User: The target is the putative dimethylsulfoniopropionate lyase DddL from Cereibacter sphaeroides.

Target sequence: MHSLSERVEQLRLNDCPDWLYLLHEFDALYRQGSDGGSRPIRTHRKRVRDSLALIVEANPAVNDRPPEVKPVTAHLGRALDLGERGAVQGMSRALARVAGRLTWEYGYEKVPKALARKYAYCEILGPRGPICAERLILGFVLFAPSTTYPQHSHKDIEESYISVAGAWSENDAAVHAPGSLILNRPGLEHRITTGDLSPCLLAYAWTGSEERLNQPGMKLSSPRKARIEKGI

Starting antibody Fv, numbered sequentially along each chain: VH: EVQLVQSGAEVKKPGESLKISCKASGYSFTGNWINWVRQMPGKGLEWMGHILPGDSDTNYAGKFKDQVTISADKSISTAYLQWSSLKASDTAMYYCAKLWDYWKHFDSWGQGTLVTVSS VL: DIQMTQSPSSLSASVGDRVTITCRASQDIWYYLNWYQQKPGKAPKLLIYDADNLETGVPSRFSGSGSGTDFTFTISSLQPEDIATYYCQQYDKLPWTFGQGTKVEIK

Predicted structure:
């Protein structure tokens, strides 16, 4: 008789084809790059892909999390429909296969009540799972139409967003279309604003020290660090 | 263009204090860790510690903790390495450097400051 | 602390030879490893970052590979200007650490 405890105690990534498919789509998003991309963007893309390859090869644990919804998740269906018709349809299809299993949350940042109705995020891979990892976090953030989200700087963490669906802008700059990658460097203040007509779904990746990535809900910076960047 | 320019060579006696400097330019001084690396004569490189000038967060390698002080002055974009009481074993070349790390994508070294401690 | 062990500690080779230096970490550091070149009297110079990426301006005869605990640095065809000491350095966990160095000389 095979050891019963080994067979039933721990799901692994290789036992979870829908999660594997979603991670394949994350790799595809980050493999896609412009020859004209800046060195920080190219380096970040490679780090995400290399980290993901190491994680997948290790066949990590998959720990179920209770599904959770937030008011903004009423927009998820439309966001996925929009994404399927766009440049990153593979990601939208992969996410749709696991949509009912996602744990949407607000994190540990202070969130104004009005904003709490307009956004949430879910972790796919990272210290909190469901796919366990310590040196990379992957996930999604969903915004309602007409949302302004004040972004906090992240000490010792490099963060990127890739549009899956919807239009958004960073710091009131040009509007970003699906498939675009934006790199949020540590110590810079960022503000995300979404368009009026449709929801916005972003894939995100965090690279950084294991210590910073393993501290759930911890914010890296304060408003004073953001003011230093502005020359106050 | 990123530059790290260190203060000149020092000749000291045991027991004396010393503060050497590293002036940075061409990048965000407050947003990047600046590191100190020791190289004893004929020996390899040893990471001593670093500081993030924006909030003065510091970390030291264990053998250097409580032996030196790392500090920075944001107003003049300058980092410092300081001894309160030098020993002959402190004779070494000292480099400041912005090292390649997992959230900052460049590497730059100062020219080095030779510190000689002899009676 | 993560110990970085380089092998060999020194080597002599002829111009045109392939040179290989290894670096072993005492624990898994993923790809958080850099390679530096230091010529006599000069500050170290970054050649390879994140195990296998060539720094801007570095000749293509230099390369790196590996992940986890075992890393390799290669000079495909040794040139006279490559006489130097080479160091690996990890930045996965504080304190950051260097290997003891490998001195490369021409026969």
């Amino acid at each position: 008789m095979h050891s019963l405890s080994e067979r039933v105690e721990q799901l692994r990534l290789n036992d979870c084809p829908d999660w594997l498919y979603l991670l394949h789509e994350f790799d595809a998003l980050y493999r896609q790059g412009s020859d004209g991309g800046s060195r920080p963007i190219r380096t970040h893309r490679k780090r995400v892909r290399d980290s993901l390859a190491l994680i997948v090869e290790a066949n990590p644990a998959v720990n179920d999390r209770p599904p959770e919804v937030k008011p903004v998740t009423a927009h998820l269906g439309r966001a996925l429909d929009l994404g399927e018709r766009g440049a990153v349809q593979g990601m939208s299809r992969a996410l749709a296969r696991v949509a009912g299993r996602l744990t949407w949350e607000y994190g540990y940042e202070k969130v104004p009540k009005a904003l709490a109705r307009k956004y949430a995020y879910c972790e796919i891979l990272g210290p909190r799972g469901p796919i366990c990892a310590e040196r990379l976090i992957l996930g999604f953030v969903l915004f309602a139409p007409s949302t302004t989200y004040p972004q906090h700087s992240h000490k010792d963490i490099e963060e990127s967003y890739i549009s899956v669906a919807g239009a958004w802008s960073e710091n009131d700059a040009a509007v970003h279309a699906p498939g675009s990658l934006i790199l949020n460097r540590p110590g810079l203040e960022h503000r995300i604003t979404t368009g009026d007509l449709s929801p916005c779904l972003l894939a995100y990746a965090w690279t950084g020290s294991e210590e910073r990535l393993n501290q759930p809900g911890m914010k890296l910076s304060s408003p004073r660090k953001a003011r230093i960047e502005k020359g106050i | 263009e990123v530059q790290l320019v260190q203060s000149g060579a020092e000749v000291k006696k045991p027991g004396e204090s010393l503060k050497i400097s590293c002036k940075a330019s061409g990048y965000s001084f407050t947003g990047n860790w600046i590191n100190w690396v020791r190289q004893m004569p004929g020996k390899g490189l040893e990471w001593m510690g670093h500081i993030l000038p924006g909030d003065s967060d510091t970390n030291y390698a264990g053998k250097f903790k409580d032996q030196v002080t790392i500090s920075a002055d944001k107003s003049i974009s300058t980092a410092y390495l300081q001894w309160s009481s030098l020993k002959a074993s402190d004779t070494a070349m000292y480099y400041c450097a912005k090292l390649w790390d997992y959230w900052k994508h460049f590497d730059s070294w100062g020219q080095g400051t030779l510190v000689t401690v002899s009676s | 602390d993560i110990q970085m062990t380089q092998s060999p500690s020194s080597l002599s080779a002829s111009v045109g030879d392939r040179v290989t230096i290894t670096c072993r970490a005492s624990q898994d550091i993923w790809y958080y490893l850099n390679w530096y070149q230091q010529k006599p009297g000069k500050a170290p110079k970054l050649l390879i970052y994140d195990a296998d990426n060539l720094e801007t301006g570095v000749p293509s005869r230099f390369s790196g590979s590996g992940s986890g605990t075992d890393f390799t640095f290669t000079i495909s065809s040794l040139q006279p200007e490559d006489i130097a000491t080479y160091y690996c350095q990890q930045y996965d966990k504080l304190p950051w650490t260097f290997g003891q160095g490998t001195k490369v000389e021409i026969k």

Expert: Every structure and effect on binding here is a computed estimate, not a measurement.

User: Give me a call on the first round, VH Asp101Tyr/Tyr102Ser with VL Trp30Ile: keep, cut, or indifferent?

Expert: Cut; predicted binding worsens greatly. In the starting design, the backbones of VH Asp101 and Tyr102 hydrogen-bond to target Arg47, and that tyrosine rests on target Gly208 and Ser209. VL Trp30 covers target Ser51, Leu54, Ile55 and Arg135. The variant cannot be placed reliably. Losing two aromatic rings may be why, but no mutation is isolated. The start remains the reference.

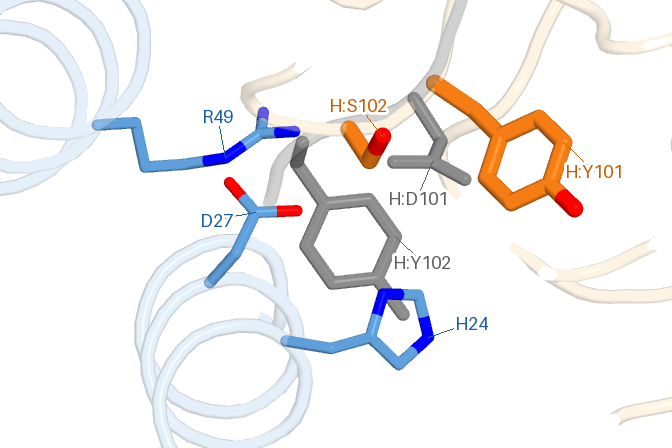
VH Asp101Tyr/Tyr102Ser near target His24, Asp27 and Arg49, with the old binder overlaid on the new pose, old side chains gray, new ones orange and target residues blue. Each close-up shows one of several predicted models, with close polar atoms joined by dashes; the text counts only contacts that most of the models share.

User: How is the thermodynamic favourability of binding affected by VH Gly31Ser/Asn32Tyr/Leu52Tyr?

Expert: It is predicted to go up, making this the reference. VH Ser31 meets target Pro186, where glycine had no lasting contact. VH Tyr52 lies against target Lys155 as leucine did, while VH position 32 has no steady partner either way. VH Trp103 also reaches target Arg185. Fuller packing against these loops may explain the gain, which belongs to the set.

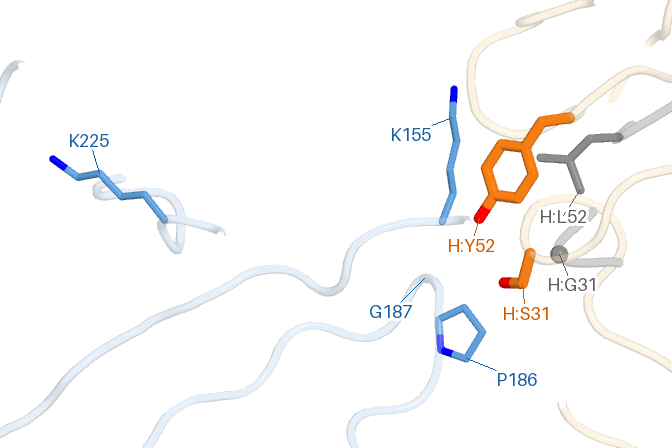
VH Gly31Ser/Leu52Tyr with target Lys155, Pro186, Gly187 and Lys225.

User: In your opinion, does VH Lys104Trp push affinity up or down?

Expert: Down, by prediction, so the reference stands. The lysine only grazes target Arg47, and tryptophan finds no stable contact. VH Trp33 loses its packing on target Lys155 and Asp156, while VH Asp55 and Asp57 pick up contacts near the target's C-terminus. The bulky ring seems to shift the binder.

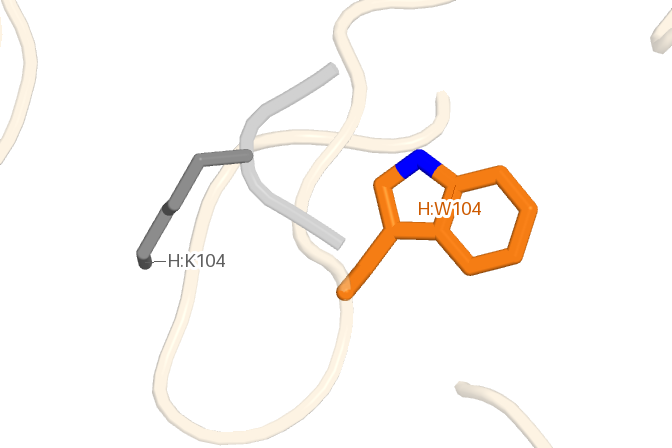
VH Lys104Trp, with the old binder overlaid on the new pose and no target residue close enough to draw.

User: Is binding enhanced by VH Tyr32Asn/Tyr52Leu with VL Tyr31Trp?

Expert: No, predicted binding is greatly diminished. In the reference, VL Tyr31 lies along target Arg47, Asp50, Ser51 and Leu54, hydrogen-bonding to Ser51 and the Arg47 backbone. Tryptophan is larger and lacks the hydroxyl, so it may fit this helix poorly. The VH mutations restore starting residues, including the leucine beside target Lys155. No dependable pose emerges, and nothing carries forward.

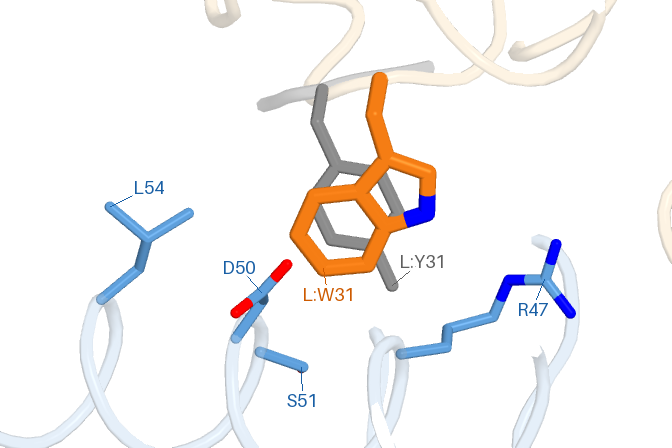
VL Tyr31Trp with target Arg47, Asp50, Ser51 and Leu54.

User: Is the effect of VH Tyr52Leu with VL Tyr31Trp on affinity positive, negative, or null?

Expert: Strongly negative in the prediction, again with no trustworthy pose. Retaining VH Tyr32 does not rescue the pair, which is dropped. Since VH Leu52 sits against target Lys155 in the starting design, suspicion falls mainly on VL Trp31, though it is not tested alone.

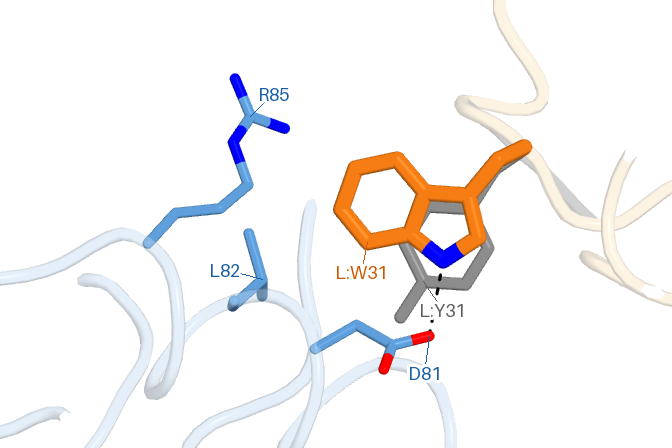
VL Tyr31Trp near target Asp81, Leu82 and Arg85, with the old binder overlaid on the new pose.

User: Which direction does affinity move with VH Tyr32Asn/Tyr52Leu/Asp57Leu?

Expert: Steeply downward, as modelled, so the reference holds. Besides restoring two starting residues, this removes the salt bridge from VH Asp57 to target Lys155. Leucine cannot pair with that charge, a plausible cause, but the variant's placement is too uncertain to read new contacts.

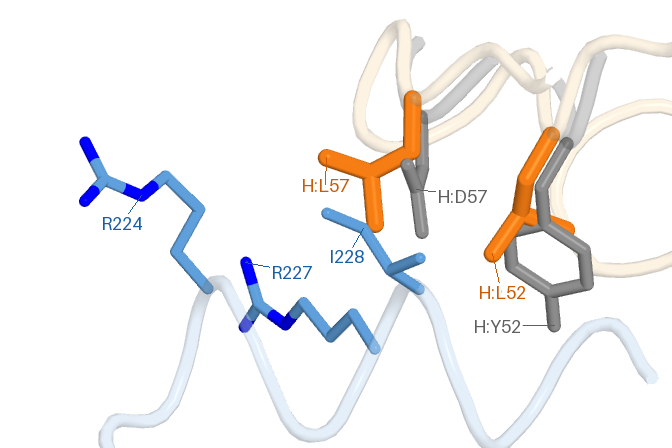
VH Tyr52Leu/Asp57Leu near target Arg224, Arg227 and Ile228, with the old binder overlaid on the new pose.

User: What is your call on VH Lys104Ser: keep, cut, or indifferent?

Expert: Keep; predicted binding improves, and this becomes the reference. Serine hydrogen-bonds to target Arg47, which lysine only brushed. VH Asp101 trades its backbone bond to that arginine for a salt bridge, though it also nears the like charge of target Glu158. A small, neutral, polar residue probably suits this spot better than a positive lysine or a bulky tryptophan.

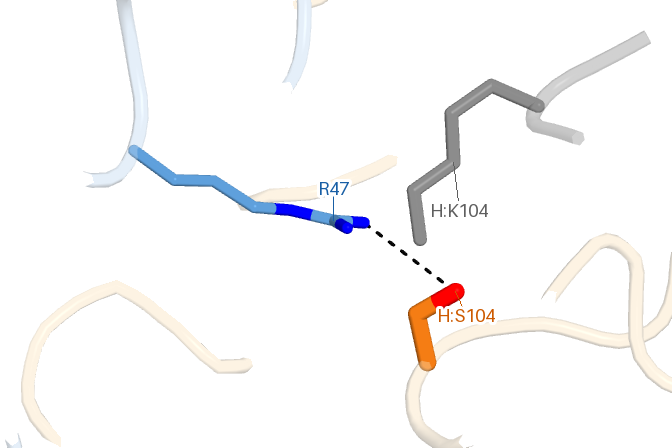
VH Lys104Ser beside target Arg47, with the old binder overlaid on the new pose.

User: What happens to the favourability of binding with VL Asp28Trp/Tyr31Glu?

Expert: It is computed to fall sharply, so neither mutation stays. VL Asp28 bonds to target Arg135 through its backbone, which another residue could in principle do. Glutamate at VL 31, however, removes the ring from the target helix and could repel target Asp50. That is only inference, as the variant has no reliable pose.

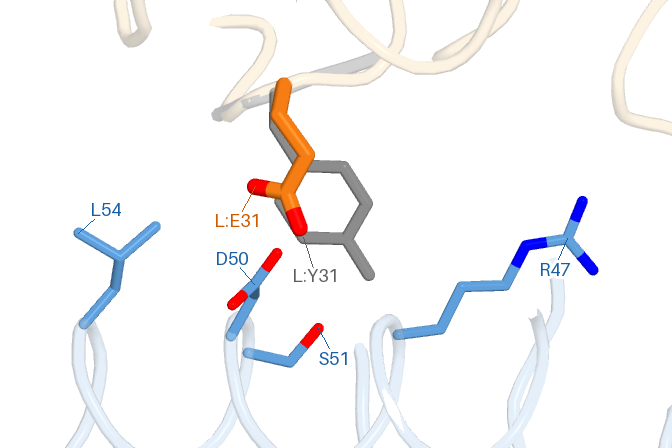
VL Tyr31Glu with target Arg47, Asp50, Ser51 and Leu54.

User: Would you say VH His50Gln with VL Asp50Tyr pushes affinity up or down?

Expert: Far down, in the prediction, and both are discarded. VL Tyr50 touches target Lys46, Arg47 and Asp50 but gives up the aspartate's salt bridge to Arg47. Neither residue at VH 50 holds a steady contact, yet VH Trp33 loses its grip on target Lys155 and Asp156. The new packing apparently cannot repay these losses.

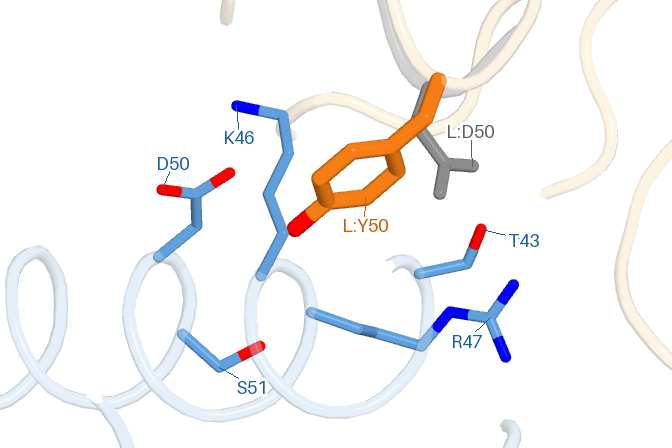
VL Asp50Tyr with target Thr43, Lys46, Arg47, Asp50 and Ser51.

User: Does VH His50Gln/His105Tyr enhance binding?

Expert: No, predicted binding is essentially unaltered, and the reference stays. VH Tyr105 hydrogen-bonds to target Arg39, which histidine only skimmed, but VH Trp100 and Trp103 lose contact with target Pro40 and Gly208, respectively. VH Gln50 still has no steady partner. Its apparent tolerance here suggests that VL Asp50Tyr drives the previous round's loss.

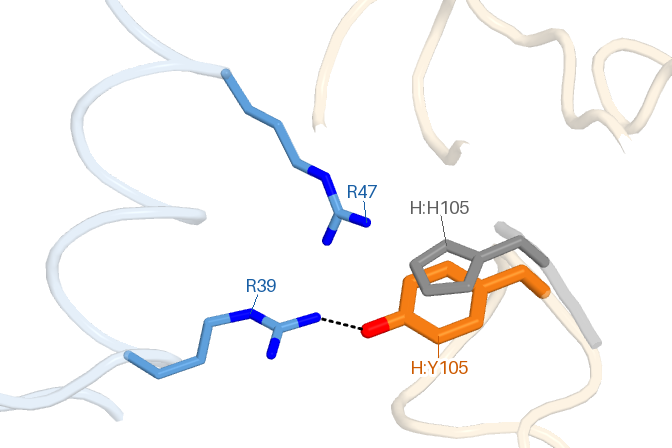
VH His105Tyr with target Arg39 and Arg47.

User: Is VH His50Arg with VL Trp30Phe positive, negative, or null for affinity?

Expert: Positive, as predicted from the structure, and this is the new reference. VH Arg50 forms a salt bridge with target Asp156, where histidine had no steady contact, and VH Trp33 gains a hydrogen bond to the target Lys155 backbone. VL Phe30 covers target Ser51, Leu54, Ile55 and Arg135 just as tryptophan did. The charge pair is an appealing explanation, but the two mutations are not separated.

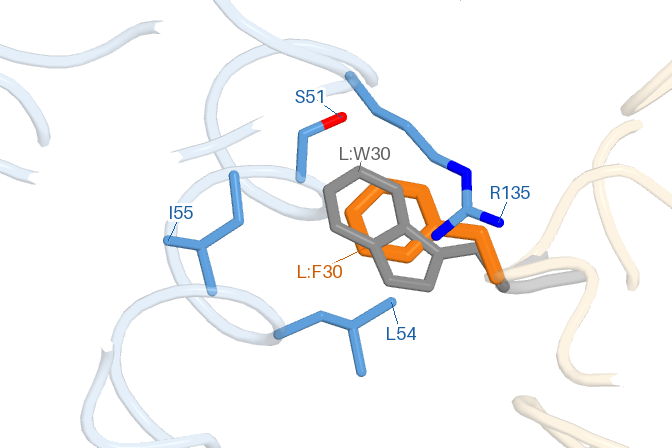
VL Trp30Phe with target Ser51, Leu54, Ile55 and Arg135.

User: Which way does affinity move with VL Lys93Tyr?

Expert: Nowhere much; predicted affinity stays put, as does the reference. The salt bridge to target Glu210 becomes a hydrogen bond, with packing against target Glu210 and Glu211. It looks like an even trade.

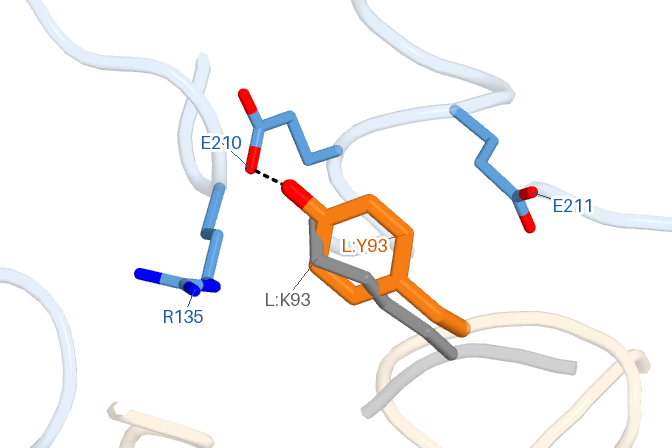
VL Lys93Tyr with target Arg135, Glu210 and Glu211.

User: Keep, cut, or indifferent on VL Phe30Gln/Asn53Tyr?

Expert: Cut; modelled binding is much worse. VL Gln30 retains target Leu54 and Arg135 but loses Ser51 and Ile55. VL Tyr53 exchanges a hydrogen bond to target Lys46 for one to Arg39 and adds packing, while VL Tyr31 and Tyr32 each lose some. A polar amide may suit the hydrophobic patch poorly, though either mutation could be responsible.

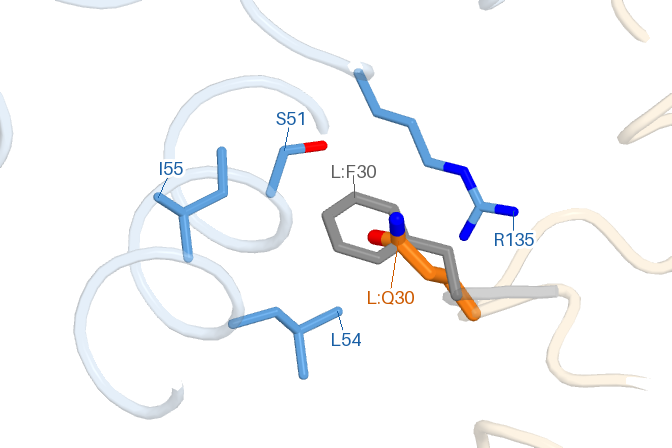
VL Phe30Gln with target Ser51, Leu54, Ile55 and Arg135.

User: How does VL Tyr31Ile/Tyr49Asn affect the favourability of binding?

Expert: It is expected to go down, so the reference is unchanged. VL Ile31 touches only target Leu54, forfeiting the tyrosine's hydrogen bonds and broader packing. VL 49, in the framework, stays marginal, brushing target Arg39 and Thr43 before and Thr43 and Arg47 after. The loss at VL 31 is the likelier cause.

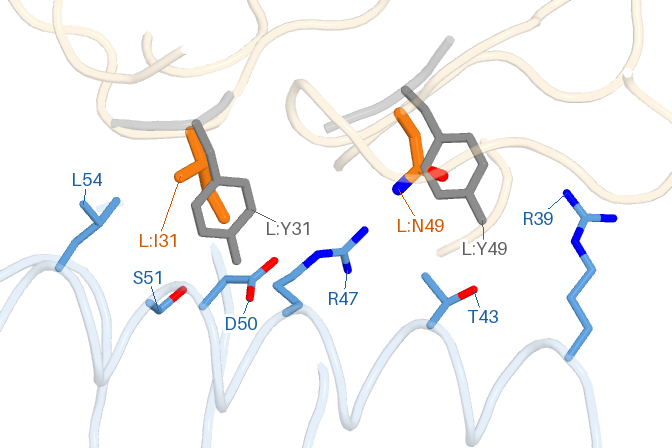
VL Tyr31Ile/Tyr49Asn with target Arg39, Thr43, Arg47, Asp50, Ser51 and Leu54.

User: Which design is best overall, and what does this target want?

Expert: The best carries VH Gly31Ser/Asn32Tyr/His50Arg/Leu52Tyr/Lys104Ser and VL Trp30Phe. It is predicted to bind far better than the start, with a confidently modelled interface.

Its sequence: VH: EVQLVQSGAEVKKPGESLKISCKASGYSFTSYWINWVRQMPGKGLEWMGRIYPGDSDTNYAGKFKDQVTISADKSISTAYLQWSSLKASDTAMYYCAKLWDYWSHFDSWGQGTLVTVSS VL: DIQMTQSPSSLSASVGDRVTITCRASQDIFYYLNWYQQKPGKAPKLLIYDADNLETGVPSRFSGSGSGTDFTFTISSLQPEDIATYYCQQYDKLPWTFGQGTKVEIK

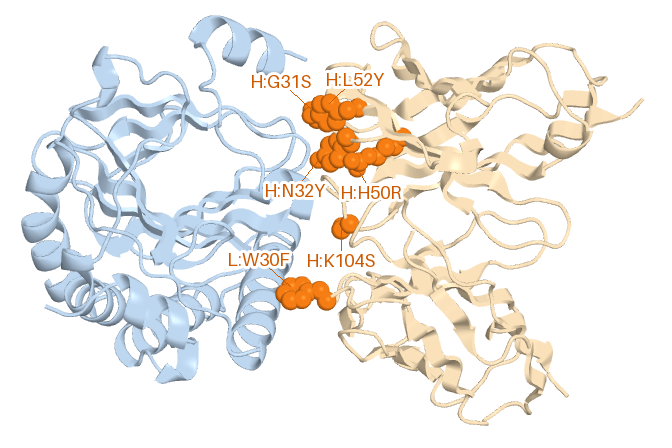
The whole complex, with the target pale blue, the binder pale orange and side chains that differ from the start as orange spheres.

Along the target helix from Arg39 to Ile55, the predictions favor an aromatic ring at VL 30 and tyrosine at VL 31. They favor acidic partners for the target's basic residues: VL Asp50 and VH Asp101 for Arg47, with a small polar VH Ser104 alongside, and VL Glu55, Asp52 and Asp92 for Arg39, Lys46 and the more distant Arg135, respectively.

At the target's loops, they favor VH Trp33, Tyr52, Asp55 and Asp57 around Lys155, VH Arg50 opposite Asp156, and VH Ser31 and Tyr102 against Pro186. VL 93 and VH 105 appear to accept tyrosine without benefit.

They disfavor bulk or positive charge at VH 104. On the less direct evidence of combined mutations, they also argue against replacing VL Tyr31, removing the ring at VL 30, or trading the salt bridges of VL Asp50 and VH Asp57 for uncharged side chains.